# Side-chain preferences of a minibinder against archaeal ribosomal protein uL13

The target, archaeal large ribosomal subunit protein uL13, is represented by this sequence: MAVIDGTDLILGRMAAIVAKRALLGEKIDIINCENIIIAGDKKSVLEAYKIKAKRGCPLKGPFFQKMPDRFTRRAIRGMLPYKKEKGKNAFKRIMCYLGAPDEFKENKPESPEAAKITKGKILKYTTVGELCKNLK

The starting design is a 76-residue minibinder: DDGEYKLMFAGPGDLSASDIAAIKNFFKVRDAYLAANADDDDEEDDEDAFNSPDTLAWRKAFKAMFQIFDPDYEDE

The binding site spans two main stretches of the target. One, Leu11 to Leu24, mixes small and aliphatic residues with the basic Arg13 and Lys20. The other leads from hydrophobic Met79, Leu80 and Pro81 into a lysine-rich segment reaching Lys88. Target residues around Val45 and Gly120 complete the site.

All structures here are computed, and every verdict on binding is a prediction, not a measurement. Each round alters the reference, the best design so far, and its substitutions carry forward only if they improve on it.

## The acidic loop and helix 1

Round 1 makes D40E in the binder's acidic loop, where Asp40 only grazes target Lys83. Predicted stability is essentially unchanged. Glu40 finds no lasting partner, suggesting that extra reach offers little here.

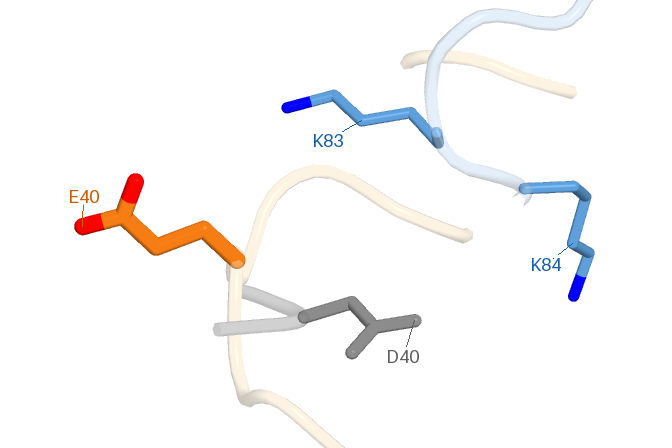
D40E near target Lys83 and Lys84, with the old side chain in gray, the new in orange and target residues in blue. Each close-up shows one of several predicted models, with close polar atoms joined by dashes; the discussion ignores those that don't recur across predictions.

Round 2 combines L7M, G11N and D54N. Binder Leu7 rests against target Val45, Ala48 and Tyr49, Gly11 skims Arg13 and its surroundings, and Asp54 brushes Lys84. The set is predicted to leave stability much as it was. Met7 adds contact with target Ile38 and a backbone hydrogen bond to Ala39, while neither asparagine engages. Losses elsewhere may offset the gains.

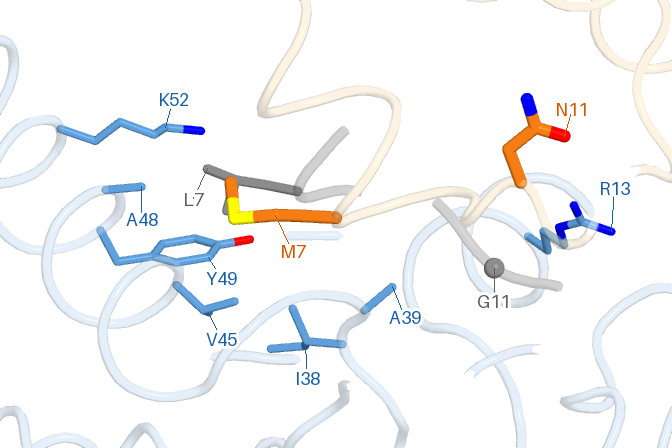
L7M and G11N with target Arg13, Ile38, Ala39, Val45, Ala48 and Tyr49.

In round 3, D45H replaces an aspartate that lies against target Glu85 and hydrogen-bonds to its backbone. The predicted effect is neutral. His45 keeps neither interaction, so they probably contribute little overall.

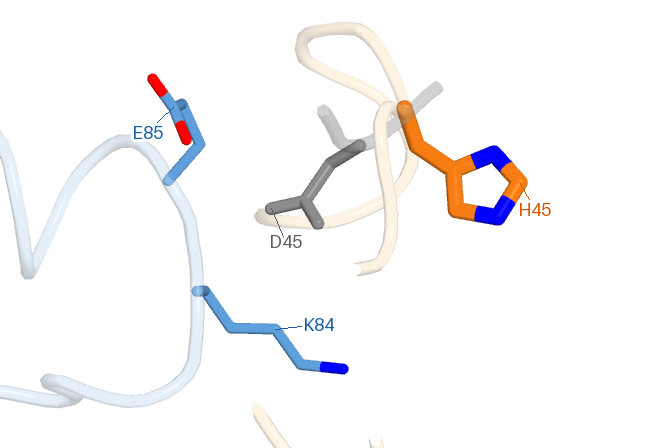
D45H beside target Lys84 and Glu85.

## Helix 3 and the loop before it

Round 4 introduces F66V in helix 3, where Phe66 contacts target Ala16 and Ile17. The substitution is predicted to stabilize the complex and enters the reference. Val66 meets target Lys20, while binder Phe62 gains target Ala19 and Leu23, and binder Leu15 reaches Arg13. Although some other contacts lapse, the smaller side chain may let the helix settle more favorably.

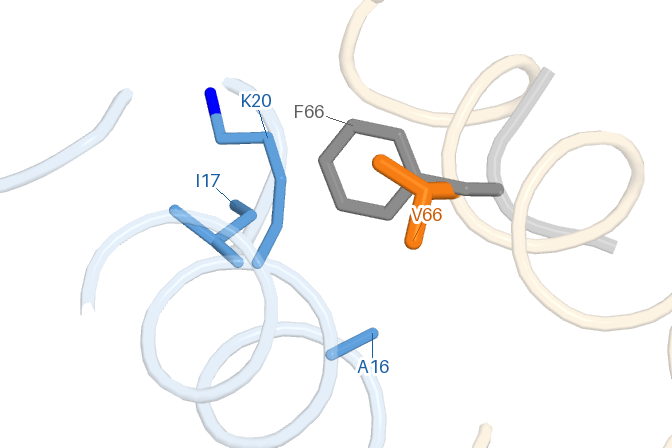
F66V with target Ala16, Ile17 and Lys20.

Round 5 tests D40A at a loop residue with no persistent target contact in this reference. The complex is predicted to be about equally stable. Ala40 is likewise unengaged, though binder Phe27 picks up target Met79. The charge at position 40 seems dispensable.

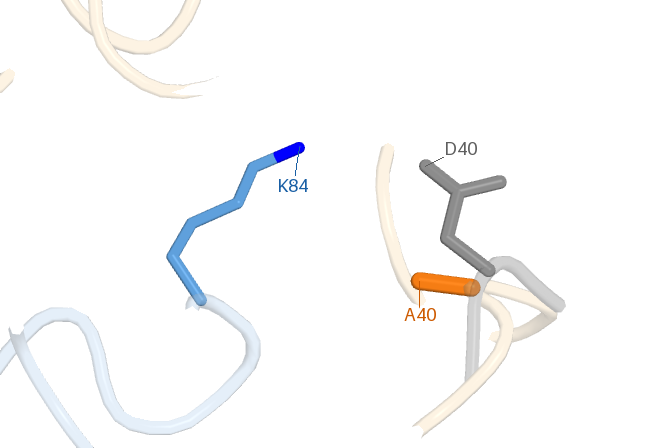
D40A near target Lys84.

Binder Phe50, further along the loop, sits against target Pro81 and Lys86. Round 6 enlarges it with F50W, which is predicted to stabilize the complex and is retained. Trp50 has the same partners, so the contacts alone do not explain the gain. Its broader ring may cover the proline and the lysine's aliphatic stem more fully.

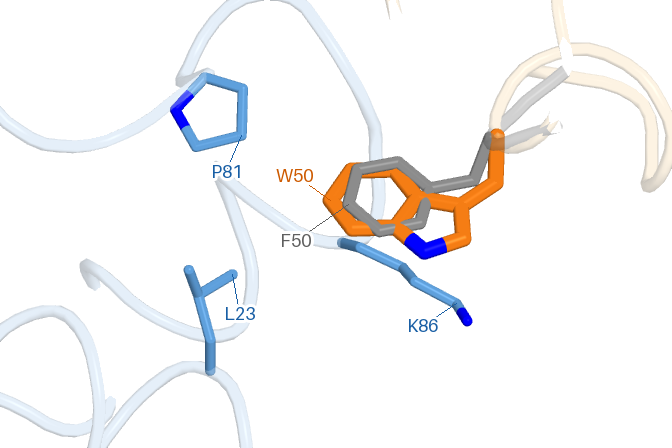
F50W with target Leu23, Pro81 and Lys86.

## Around target Pro81 and Gly12

Round 7, Y33F, removes the hydroxyl from a helix 2 tyrosine lying on target Pro81 and Lys84. No appreciable change in stability is predicted, and Tyr33 stays. Phe33 preserves both contacts, implying that the ring does the work.

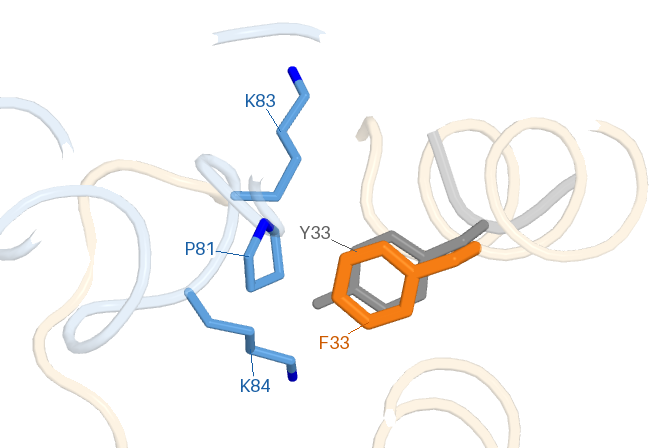
Y33F with target Pro81, Lys83 and Lys84.

Round 8 places M65Y in helix 3, where Met65 touches target Met79. This is predicted to destabilize the complex. Tyr65 keeps Met79, adds target Ala16 and hydrogen-bonds to the backbone of Gly12. However, binder Met8 loses its own bond to Gly12 and its contact with Leu11, and binder Phe9 loses its backbone bond to Arg13. The rigid ring appears to gain its contacts at helix 1's expense.

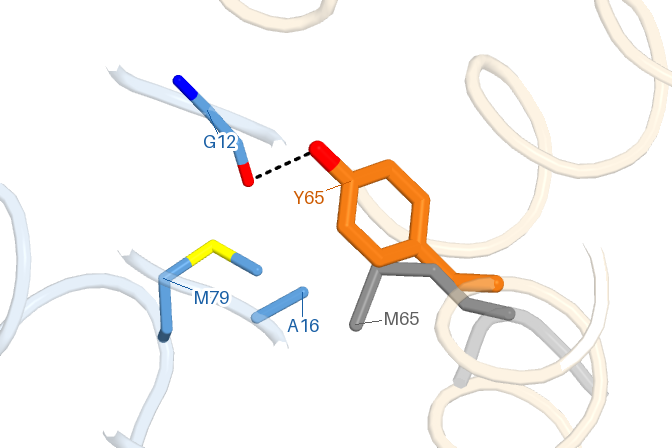
M65Y with target Gly12, Ala16 and Met79.

In round 9, A10G trims a residue just after helix 1 that lightly touches target Ile10, Arg13 and Ala39. Stabilization is predicted, and the variant becomes the reference. Gly10 remains marginal, but binder Asp14 now meets target Gly120, and the backbone of binder Asp41 bonds to Lys88. Some contacts from binder Phe9, Leu15 and Arg30 disappear. Glycine's conformational freedom may allow the loop a better fit.

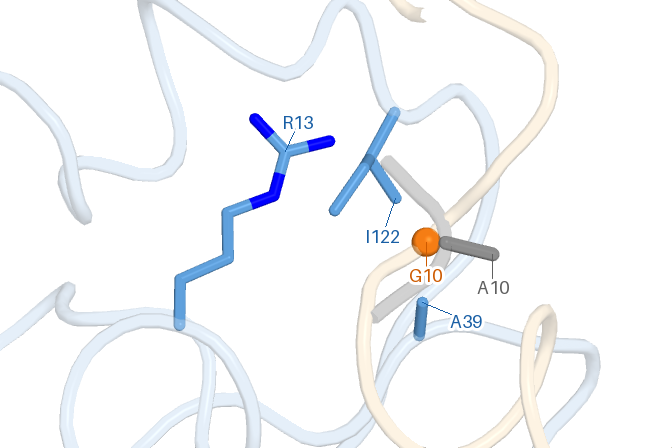
A10G with target Arg13, Ala39 and Ile122.

## The lysine-rich segment and adjoining hydrophobic patch

Round 10 makes D42S, at a loop aspartate in glancing contact with target Lys88. Computed stability hardly moves. Ser42 is similarly peripheral, and binder Asp45 loses its hydrogen bond to target Glu85, again at no evident cost.

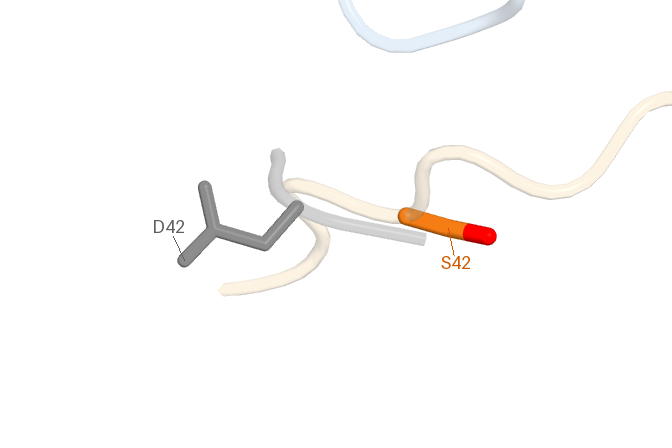
D42S, with no target residue close enough to draw.

Round 11 joins Y33F, D40Y and E76Q. Binder Tyr33 lies on target Pro81 and Lys84, Asp40 skirts Lys83, Lys84 and Lys88, and the terminal Glu76 grazes Leu24. Together they are predicted to stabilize the complex, and all three are kept. Phe33 holds the same partners, and Tyr40 and Gln76 make only faint contact. Elsewhere, binder Leu34 gains target Lys83, and a salt bridge from binder Asp42 replaces Asp41's bond to Lys88. No single substitution can be credited, and Y33F alone is neutral in the earlier reference.

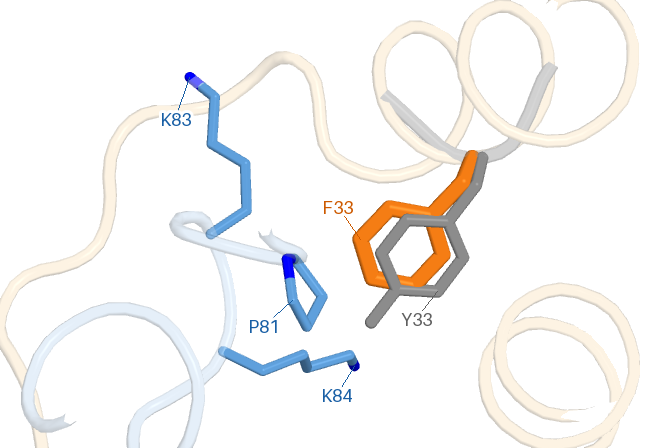
Y33F beside target Pro81, Lys83 and Lys84.

Round 12 applies W58I to a helix 3 tryptophan spanning target Leu23, Leu80 and Pro81. It is predicted to destabilize the complex severely. Ile58 makes no sustained contact and the binder shifts, losing interactions with target Lys83, Lys84 and Lys88. The large indole probably anchors the pose by bridging the site's two main stretches, which isoleucine seems too short to do.

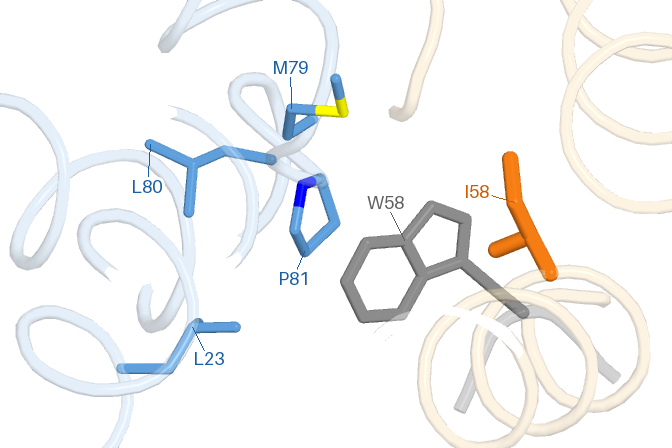
W58I with target Leu23, Met79, Leu80 and Pro81.

## The loops flanking helix 3

Round 13, D70E, lengthens a binder residue that forms a salt bridge with target Lys20. The prediction is for similar stability. Glu70 keeps the bridge and adds packing against target Ile17 and Lys20, so either acid apparently serves.

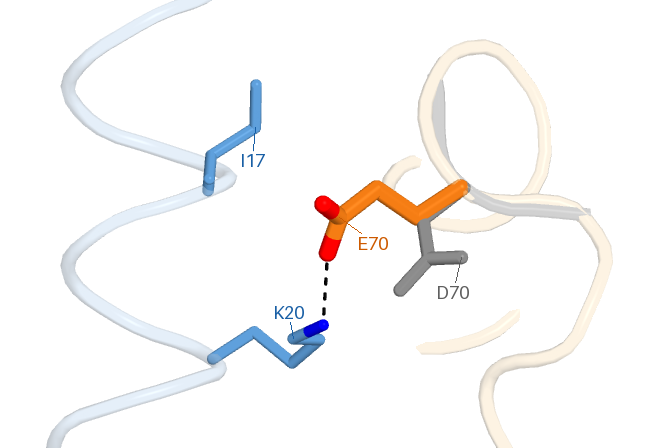
D70E with target Ile17 and Lys20.

Round 14, E44D, shortens a loop residue that has no regular target partner. Modelled stability stays level. Asp44 is also unengaged, which likely explains the tolerance, although binder Leu34 loses target Lys83.

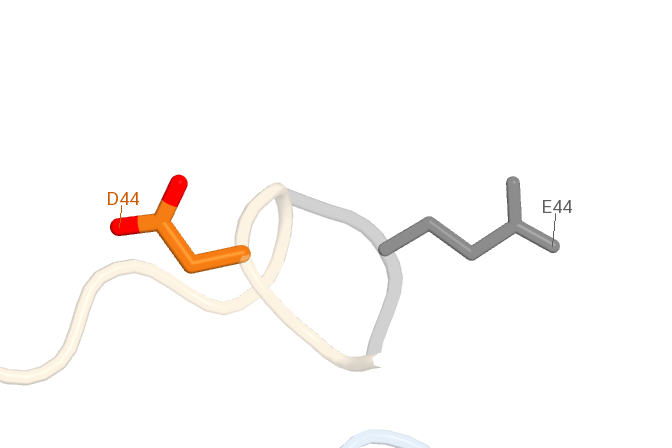
E44D, with the old binder laid onto the new pose and no target residue near enough to draw.

In round 15, A49Y replaces a loop alanine that just reaches target Lys84. It is predicted neither to stabilize nor to destabilize the complex appreciably. Tyr49 nonetheless lies against target Lys84 and Glu85 and hydrogen-bonds to the Lys86 backbone. Contacts on such a polar surface may only repay the cost of displacing water.

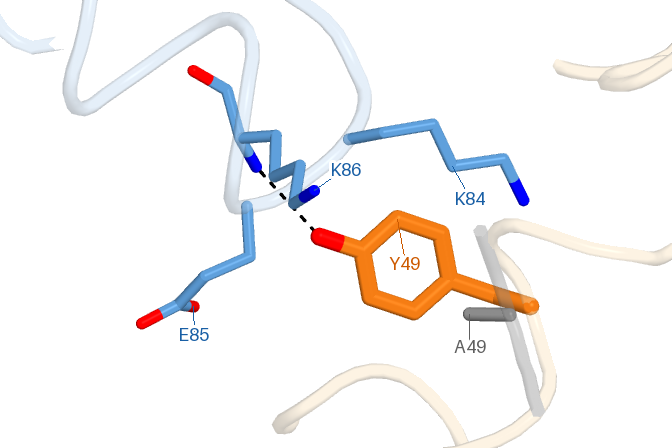
A49Y with target Lys84, Glu85 and Lys86.

## Along target Leu11 to Leu24

Round 16 makes M8H in helix 1, where Met8 nestles against target Leu11 and Gly12 and shares a backbone hydrogen bond with Gly12. The substitution is predicted to destabilize the complex. His8 keeps the bond but loses the packing, and binder Leu34 and Asp42 lose contacts with target Lys83 and Lys88, respectively. A flexible, nonpolar chain seems to suit this spot better than a polar ring.

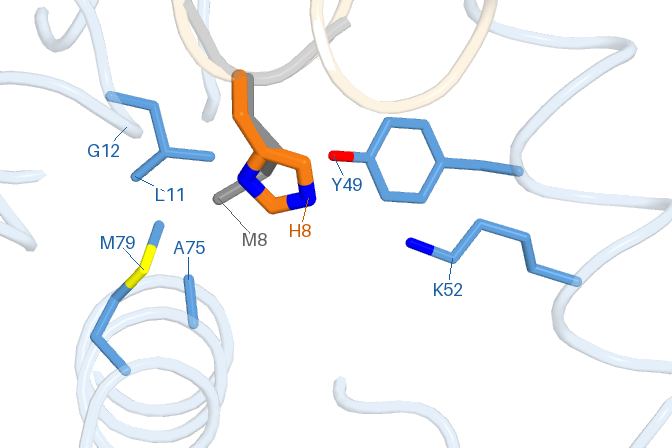
M8H with target Leu11, Gly12, Tyr49, Lys52, Ala75 and Met79.

Round 17 combines G10N, E47D and Y73E. Binder Gly10 lightly touches target Arg13, Ala39, Gly120 and Ile122, Glu47 has no consistent partner, and Tyr73 leans on Lys20 and Leu24. Strong destabilization is predicted. No reliable pose emerges, so new contacts cannot be assigned. Losing glycine's flexibility or tyrosine's packing could be responsible, but the effects cannot be separated.

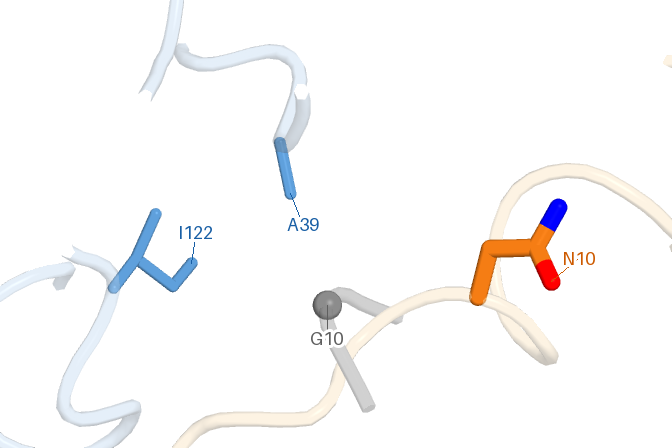
G10N near target Ala39 and Ile122, with the variant laid onto the earlier design's pose.

## The interface as a whole

The best design is that of round 11, carrying A10G, Y33F, D40Y, F50W, F66V and E76Q. It is predicted to form a far more stable complex than the starting design.

Its sequence is: DDGEYKLMFGGPGDLSASDIAAIKNFFKVRDAFLAANADYDDEEDDEDAWNSPDTLAWRKAFKAMVQIFDPDYEDQ

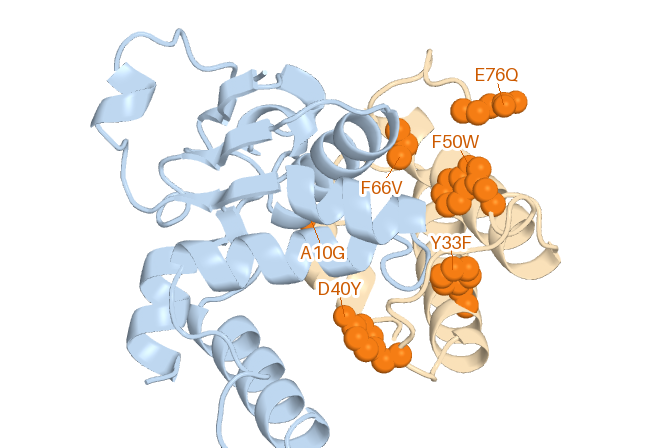
The final complex, with the target pale blue, the binder pale orange and side chains that differ from the start as orange spheres.

The predictions favor a binder built around hydrophobic contacts: tryptophan at 58 bridging target Leu23, Leu80 and Pro81, tryptophan at 50 against Pro81 and Lys86, and methionine at 8 on Leu11 and Gly12. In the modelled complex, binder Phe9, Phe26 and Phe27 also gather around target Met79. Smaller residues are preferred at binder positions 66 (valine) and 10 (glycine), while 33 accepts phenylalanine or tyrosine, and 70 either acid opposite target Lys20.

The same predictions argue against shrinking binder residue 58 to isoleucine, placing histidine at 8 or tyrosine at 65, and combining G10N, E47D and Y73E. The single substitutions tried at binder positions 40, 42, 44, 45 and 49 make little predicted difference, even when they add contacts.